The target is an SCP domain-containing protein. Its binding site spans helices, a strand and the neighbouring loops, and the binder is a nanobody (VHH).

Target sequence: MLALVNQERSKVGCSPLTTSAPLTSLAQNFSEDMAARGFFDHTDPDGDTPWDRAAQAGVQGLAAENIARGQADAQAVMDGWMNSEGHRANILNCDYKTIGIGVHEGSGGPWWTQNFGF

Starting nanobody: EVQLVESGGGVVQPGRSLRLSCAASGFTFSDYFMHWVRQAPGKGLEWIGNISYKGIKSYNPSLKSLVTISRDDSTNTLYLQMNSLRAEDTAIYYCARQGPYGGSVLSIFDALDYWGKGTLVTVSS

Predicted complex (target, then binder):
């Protein structure tokens, strides 16, 4: 996933993203939660946004979130995101410096989350 | 109507400190995440940080040593404390409210539903 993201970013002159362990934990936990509670939305059933969840986990500088469900592998997810103007804009935002990626294979999945950081 | 009014901007010498205020009205201030954003001349928007309705703070890592965000829910006021100011900190500073969200894609600037008019800070000798 990271290699595919950075490949697309290089085409538009953006710096490569680096992995952030805090953002990765946020993304992984969210992919698991969407599967466990059966929802697909940035706002979870508790009413928490990505920034609520970041605040609870002490995560700094959360900039954006992309989610997807059902794509079997990273290439399929990237193809879908790059064909969506909003998801593509997050991937190609040159102001972002870090990324966390979570994938969960559970029922109704796979469940994919990208969290971007400044 | 929702209103956010920034104040406290002006000309300040490098190395000095400045505190900005944002007066909020027209909504229940204590229920919302509040954000500071700045725009330097000829540049794009730069997110500074936010503060949750419980007072939990998050900052842009590049600015974390410069700034402190606080809120006073009894006066409906958001604050930005800036220290050791540099010429590159010259910008218009905005406060903004985090709104409700839906959909499968979200960036921080899409999440901000109301913005103040901004207050200019000029760091100059």
């Amino acid at each position: 996933m990271l290699a595919l993201v950075n490949q697309e970013r290089s085409k538009v002159g953006c710096s490569p993203l680096t992995t952030s362990a805090p953002l990765t934990s946020l993304a992984q936990n969210f992919s698991e939660d969407m599967a466990a509670r059966g929802f697909f939305d940035h706002t979870d059933p508790d009413g928490d946004t990505p920034w609520d969840r970041a605040a609870q986990a002490g995560v700094q500088g959360l900039a954006a979130e992309n989610i997807a469900r059902g794509q079997a592998d990273a290439q399929a997810v990237m193809d879908g995101w790059m064909n969506s103007e909003g998801h593509r804009a997050n991937i190609l935002n040159c102001d972002y410096k870090t990324i966390g990626i979570g994938v969960h294979e559970g029922s109704g999945g796979p469940w994919w989350t990208q969290n971007f950081g400044f | 109507e929702v209103q956010l009014v920034e104040s406290g901007g002006g000309v300040v010498q490098p190395g000095r400190s400045l505190r900005l205020s944002c007066a909020a009205s027209g909504f229940t201030f204590s229920d919302y995440f509040m954000h500071w954003v700045r725009q330097a001349p000829g540049k794009g928007l730069e997110w500074i940080g936010n503060i949750s309705y419980k007072g939990i703070k998050s900052y842009n890592p590049s600015l974390k040593s410069l700034v402190t965000i606080s809120r006073d829910d009894s006066t409906n006021t958001l604050y930005l404390q800036m220290n050791s100011l540099r010429a590159e900190d010259t910008a218009i500073y905005y406060c903004a409210r985090q709104g409700p969200y839906g959909g499968s894609v979200l960036s921080i600037f899409d999440a901000l539903d109301y913005w103040g008019k901004g207050t200019l800070v000029t760091v100059s000798s």

Residues are numbered sequentially along each chain, not by an antibody scheme. The target's site includes helical residues P50, W51, D52, A55, G86, H87 and N90, the strand from A63 to N66, and loop residues such as H42, T43, T49, Q60, G61 and F118. The starting nanobody meets this surface with all three CDRs and part of its framework. All structures here are computer models, and the effects on binding are predicted from them, not measured.

## Design 1: position 57

The nanobody's CDR2 changes from K to T at position 57, and computed binding goes down relative to the start. K57 only grazes target Q60, and the variant cannot be placed reliably on the target, so the contacts do not explain the loss.

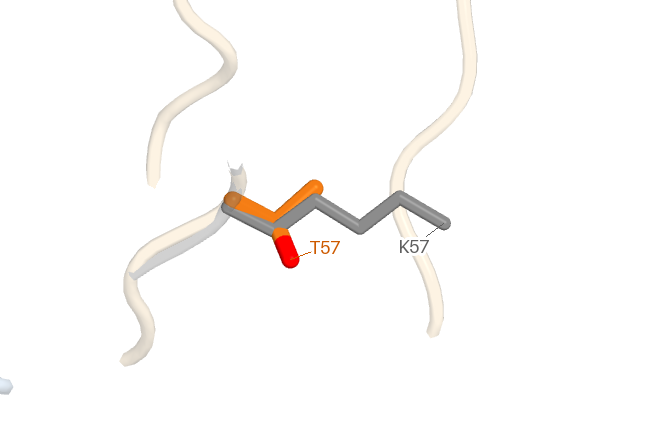
K to T at position 57, with the old side chain gray and the new one orange; target residues, blue in other close-ups, are too distant to be drawn. Dashes in these pictures mark polar contacts in a single prediction; the text counts only contacts that most of the models share.

## Design 2: position 105

With V to G at position 105 in CDR3, the modelled interface deteriorates. V105 rests against target G86 and H87, and its backbone hydrogen-bonds to target H42. The variant has no dependable pose. In the starting loop, glycine may remove useful packing or add too much flexibility.

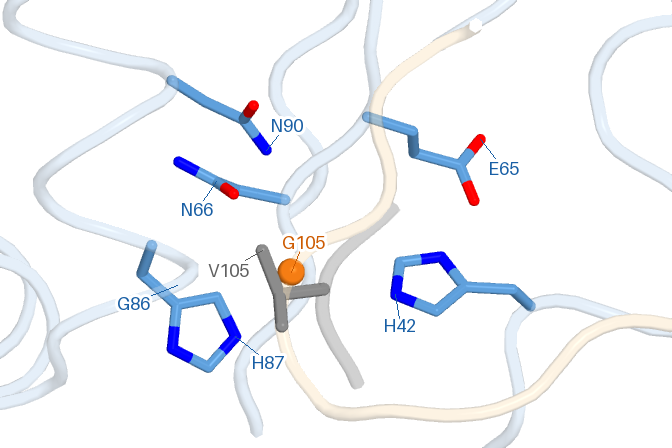
V to G at position 105, near target H42, G86 and H87.

## Design 3: positions 58 and 106

Combining S to V at position 58 with L to Y at position 106 lowers computed binding. In CDR2, S58 hydrogen-bonds to the backbone of target G61, which a valine side chain cannot do. In CDR3, L106 sits against target H42, P50 and W51, where tyrosine may be too bulky. The new pose is uncertain, and either substitution could be responsible.

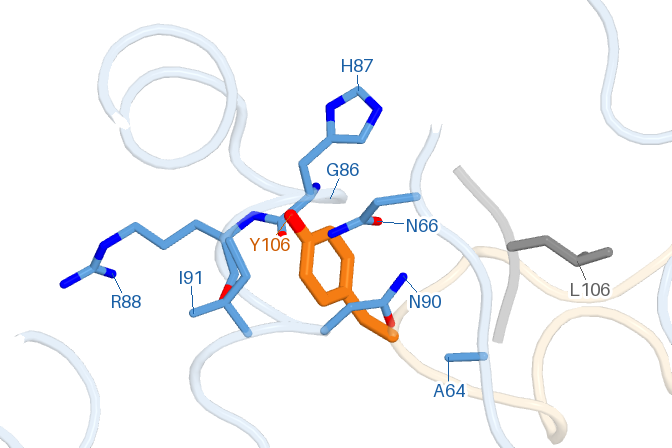
L to Y at position 106, laid onto the earlier pose, with target A64, N66, H87 and N90.

## Design 4: positions 33 and 105

This design pairs F to W at position 33 with V to G at position 105, and computed binding goes down. F33 in CDR1 lies against target W51, D52 and A55, while V105 meets target G86 and H87. No reliable pose emerges. Because the glycine is unfavorable alone in this background, the effect of tryptophan remains unknown.

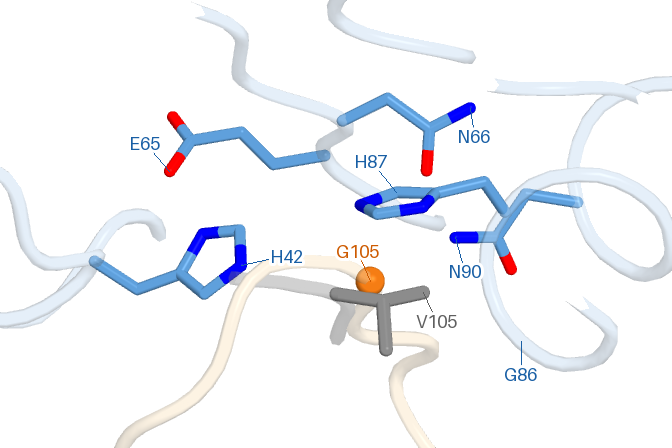
V to G at position 105, with target H42, G86, H87 and N90.

## Design 5: position 33

After F to V at position 33, the modelled interface deteriorates. The variant's placement is uncertain, but valine is probably too short to cover target W51, D52 and A55 as the phenyl ring does. The starting nanobody remains the best design so far.

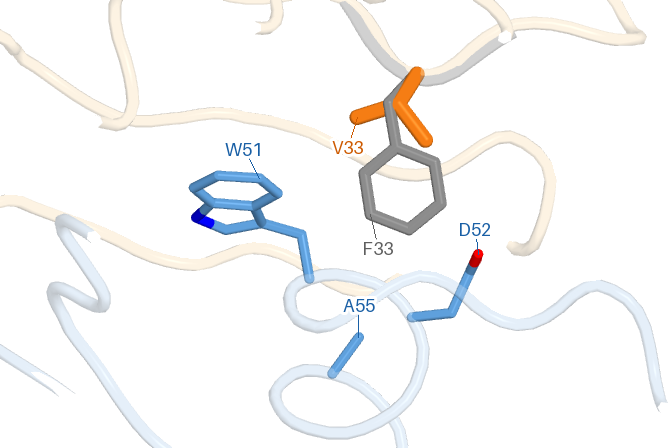
F to V at position 33, laid onto the earlier pose beside target W51, D52 and A55.

## Design 6: position 101

CDR3 changes from Y to V at position 101, and computed binding goes up sharply. The tyrosine leans on target H42, whereas valine rests on target T49 and keeps the backbone hydrogen bond to target T43. A compact nonpolar side chain appears to fit between these loop residues better than a large ring. V101 is carried forward.

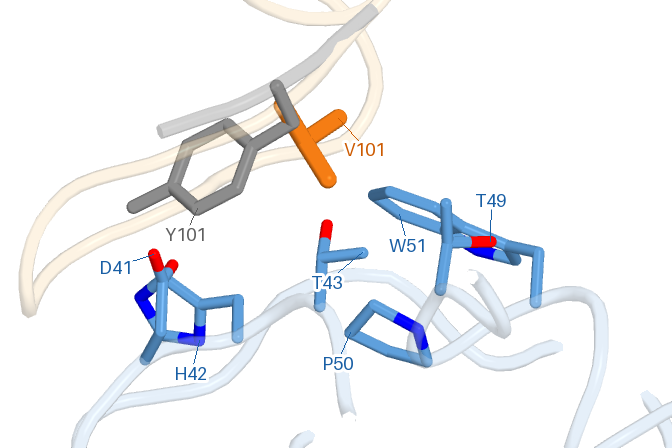
Y to V at position 101, among target H42, T43, T49 and W51.

## Design 7: positions 53 and 104

With Y to R at position 53 and S to G at position 104, the modelled interface improves over design 6. In CDR2, the tyrosine's hydrogen bond and packing with target D52 give way to a salt bridge. In CDR3, S104 touches target F40 and hydrogen-bonds to target H42, I67 and H87, while G104 holds no stable contact in this model. Charge pairing or a freer backbone could explain the gain, but their effects are not separated. Both substitutions are kept.

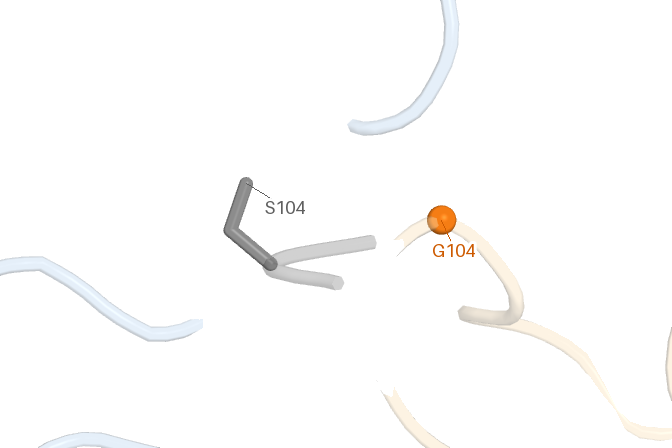
S to G at position 104, with the old binder laid onto the new pose and no target residue near enough to draw.

## Design 8: positions 53 and 108

Reverting R to Y at position 53, together with I to L at position 108, sends computed binding down from design 7. The salt bridge to target D52 becomes a hydrogen bond again. L108 keeps the isoleucine's contacts with target W51, A63 and F118, although nanobody P61 loses touch with F118. The lost charge pair is a plausible cause, but leucine's shape may also matter.

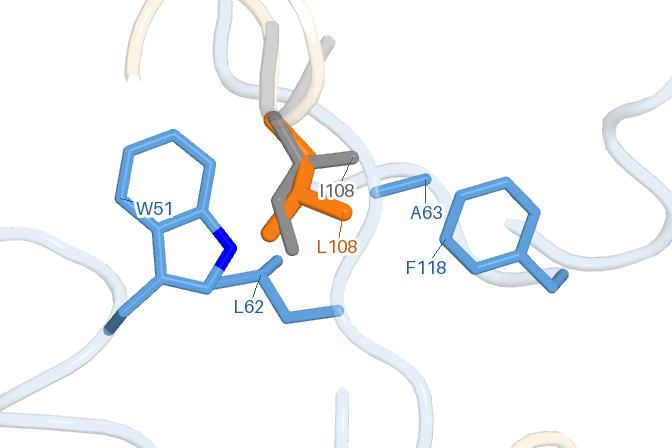
I to L at position 108, beside target W51, A63 and F118.

## Design 9: position 33

The substitution is F to H at position 33, and the modelled interface deteriorates markedly. Histidine touches and hydrogen-bonds to target D52 but gives up the packing against target W51 and A55. Nanobody Q98 gains a hydrogen bond to target T49. These polar contacts seem a poor exchange for nonpolar coverage of the helix.

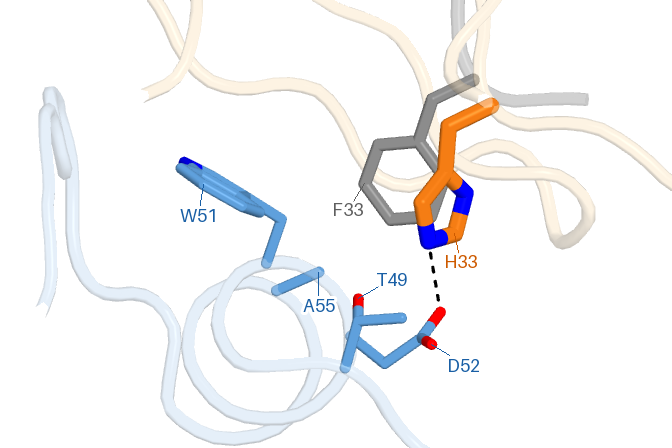
F to H at position 33, with target T49, W51, D52 and A55.

## Design 10: position 33

With F to R at position 33, computed binding goes down steeply. Arginine still lies against target W51 and D52 and forms a salt bridge with D52, but it leaves A55. Nanobody R53 loses its own bridge to D52, which suggests that the arginines compete for the carboxylate. A backbone hydrogen bond from nanobody K57 to target Q60 also disappears, while one forms between nanobody Y59 and target G61.

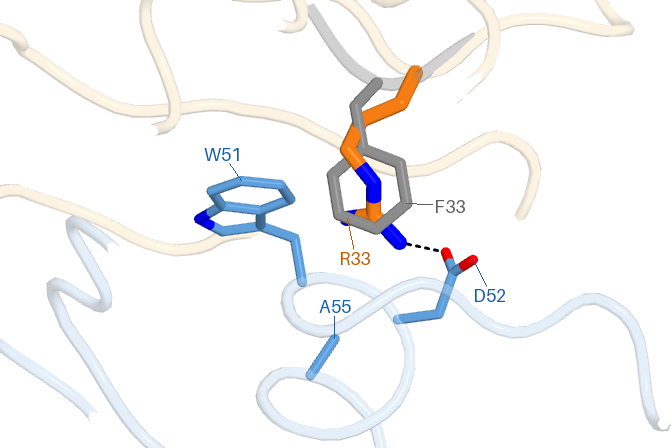
F to R at position 33, beside target W51, D52 and A55.

## Design 11: position 107

Changing S to T at position 107 in CDR3 makes the modelled interface deteriorate severely. Serine only brushes target W51, A63, A64, N90 and Y96. Threonine packs against target A64, and nanobody S58, N60 and Q98 gain contacts elsewhere. These gains do not explain the result, though the added methyl group may crowd a confined space.

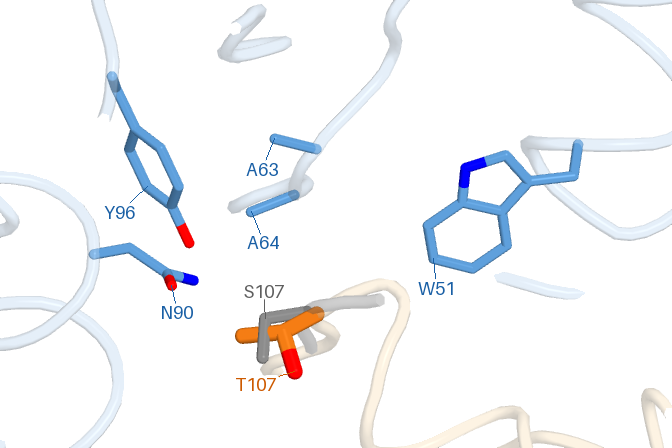
S to T at position 107, among target W51, A63, A64, N90 and Y96.

## Design 12: position 101

V to S at position 101 lowers computed binding. Serine still touches target T49, but lacks the valine's packing against target W51 and its backbone hydrogen bond to target T43. Small size alone therefore seems insufficient, and valine's branched nonpolar surface probably contributes. Design 7 remains the best design so far.

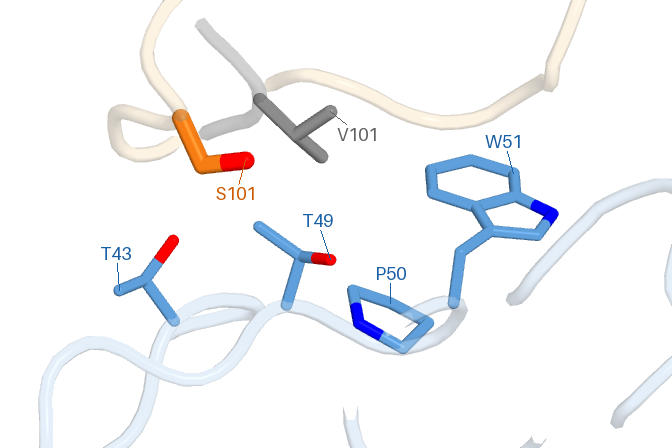
V to S at position 101, near target T43, T49 and W51.

## Design 13: position 105

When V to G at position 105 is applied to design 7, the modelled interface improves greatly. Here V105 makes only glancing contact with target H42, and glycine brings a backbone hydrogen bond to target H87. Nanobody N60 also gains packing against target F118, and nanobody Q98 a hydrogen bond to target T49.

The same substitution is unfavorable in design 2. With positions 53, 101 and 104 changed, valine no longer rests on target G86 and H87, so removing it probably costs little and lets the loop settle. G105 is carried forward.

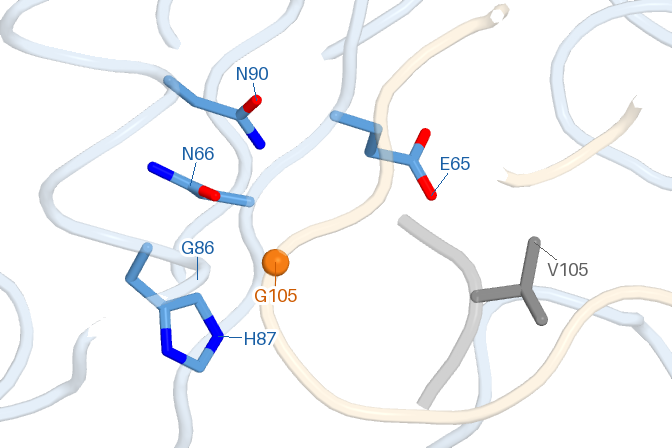
V to G at position 105, with the old binder laid onto the new pose near target G86, H87 and N90.

## Design 14: position 106

With L to F at position 106, computed binding goes down relative to design 13. Phenylalanine keeps the packing against target H42 and W51 and the backbone pairing with target E65, but loses target P50 and the backbone hydrogen bond to target N90. Nanobody N60, Q98 and A111 also lose contacts, while V101 gains some. The rigid ring may be displacing the loop.

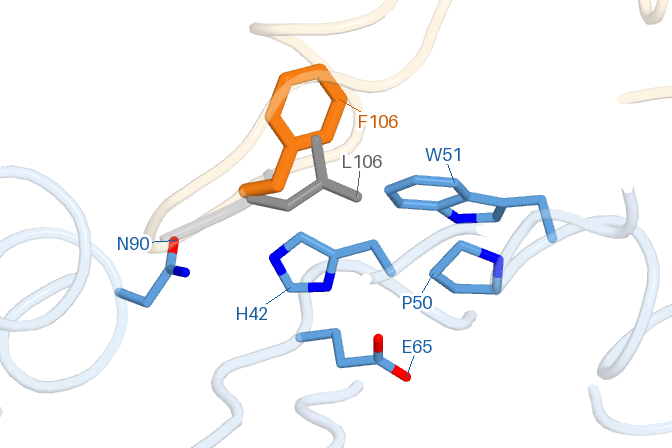
L to F at position 106, among target H42, P50, W51, E65 and N90.

## Design 15: position 106

L to R at position 106 causes a large deterioration of the modelled interface. Arginine retains the contacts with target H42 and E65 but not those with P50, W51 or N90, and extra packing by nanobody V101 does not compensate. A long, charged side chain seems ill suited to the proline and tryptophan rings that leucine covers.

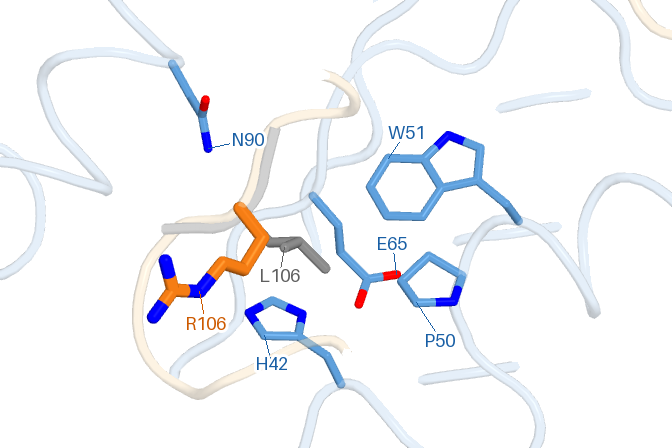
L to R at position 106, with target H42, P50, W51, E65 and N90.

## Design 16: positions 31 and 103

D to S at position 31 and G to Q at position 103 together leave computed binding about level. Neither residue at position 31 in CDR1 engages the target consistently. In CDR3, G103 skims target H42, whereas glutamine hydrogen-bonds to target D41. That bond may do little more than replace bonds to water. Neither substitution is kept.

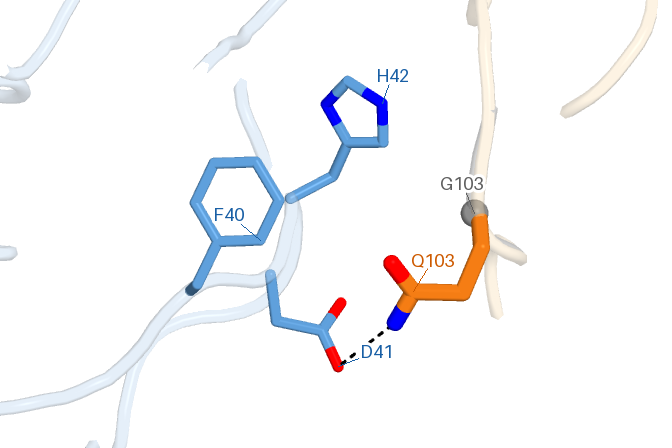
G to Q at position 103, beside target F40, D41 and H42.

## Design 17: positions 58 and 104

This design carries S to F at position 58 and G to K at position 104, and computed binding goes down sharply. In design 13, S58 hydrogen-bonds to the backbone of target G61, and the G104 backbone to target H42. The variant yields no trustworthy pose. Phenylalanine lacks the hydroxyl and lysine may restrict the loop, but neither can be singled out.

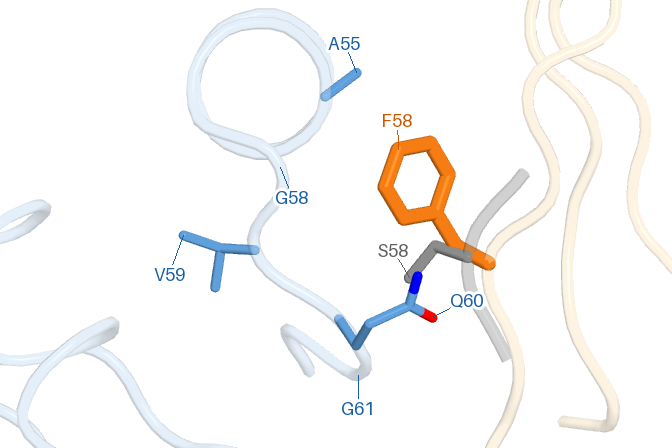
S to F at position 58, near target A55, V59, Q60 and G61.

## Design 18: positions 56 and 59

With I to W at position 56 and Y to H at position 59, both in CDR2, computed binding is essentially unchanged. Tryptophan extends the isoleucine's contact with target A55 to target G58, V59 and Q60. Histidine keeps the hydrogen bond to target Q60, which uses the nanobody's backbone. The broader contact brings no net predicted benefit, and the pair is not kept.

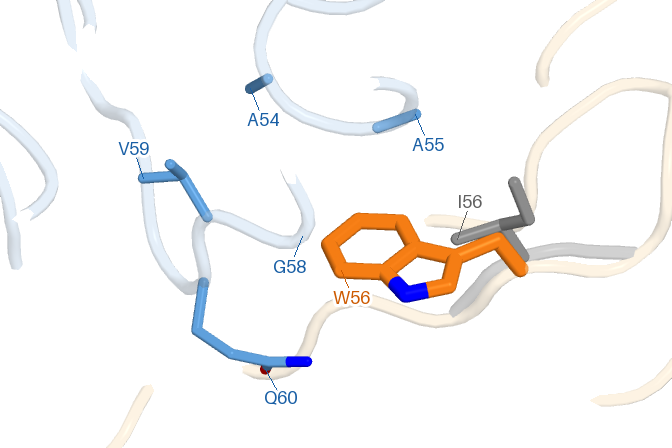
I to W at position 56, beside target A55, G58, V59 and Q60.

## The resulting interface

Design 13 is the best overall, with computed binding far above that of the start. It carries Y to R at position 53, Y to V at position 101, S to G at position 104 and V to G at position 105.

Final nanobody: EVQLVESGGGVVQPGRSLRLSCAASGFTFSDYFMHWVRQAPGKGLEWIGNISRKGIKSYNPSLKSLVTISRDDSTNTLYLQMNSLRAEDTAIYYCARQGPVGGGGLSIFDALDYWGKGTLVTVSS

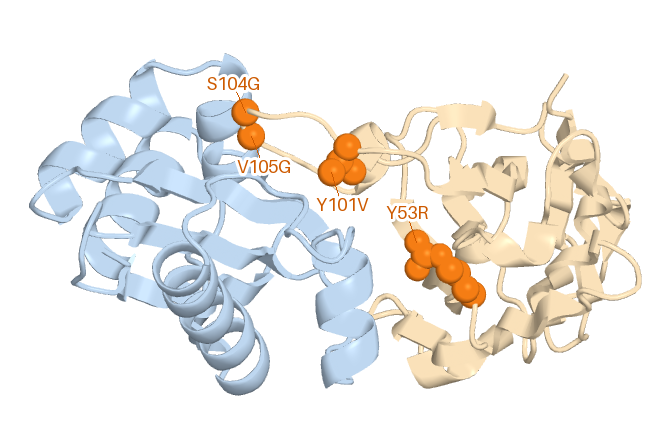
The whole final complex, with the target pale blue, the nanobody pale orange and the side chains that differ from the start as orange spheres.

The predictions favor a binder that surrounds target W51 with nonpolar side chains, here F33, L106, I108 and A111. Phenylalanine is preferred at binder position 33, leucine at 106, and a compact valine at 101 against target T49. Backbone hydrogen bonds join binder L106 and I108 to the target strand at E65 and A63, while framework residues W47, N60 and P61 cover target F118.

Around this core, the favored design pairs binder R53 with target D52 and keeps the S58 hydroxyl on the backbone of target G61. Its glycines at 104 and 105 offer their backbones to target H42 and H87. These preferences depend on context: R53 and G104 are supported as a pair, and G105 helps only in the already altered binder.

The predictions argue against small, polar or charged replacements at binder position 33, aromatic or charged ones at 106, tyrosine or serine at 101, and threonine at 57 or 107. Nonpolar replacements at 58 also look unfavorable, though they appear only in combination. Overall, the models favor side chains that fit the available space and preserve the packing around target W51 over those that merely add contacts.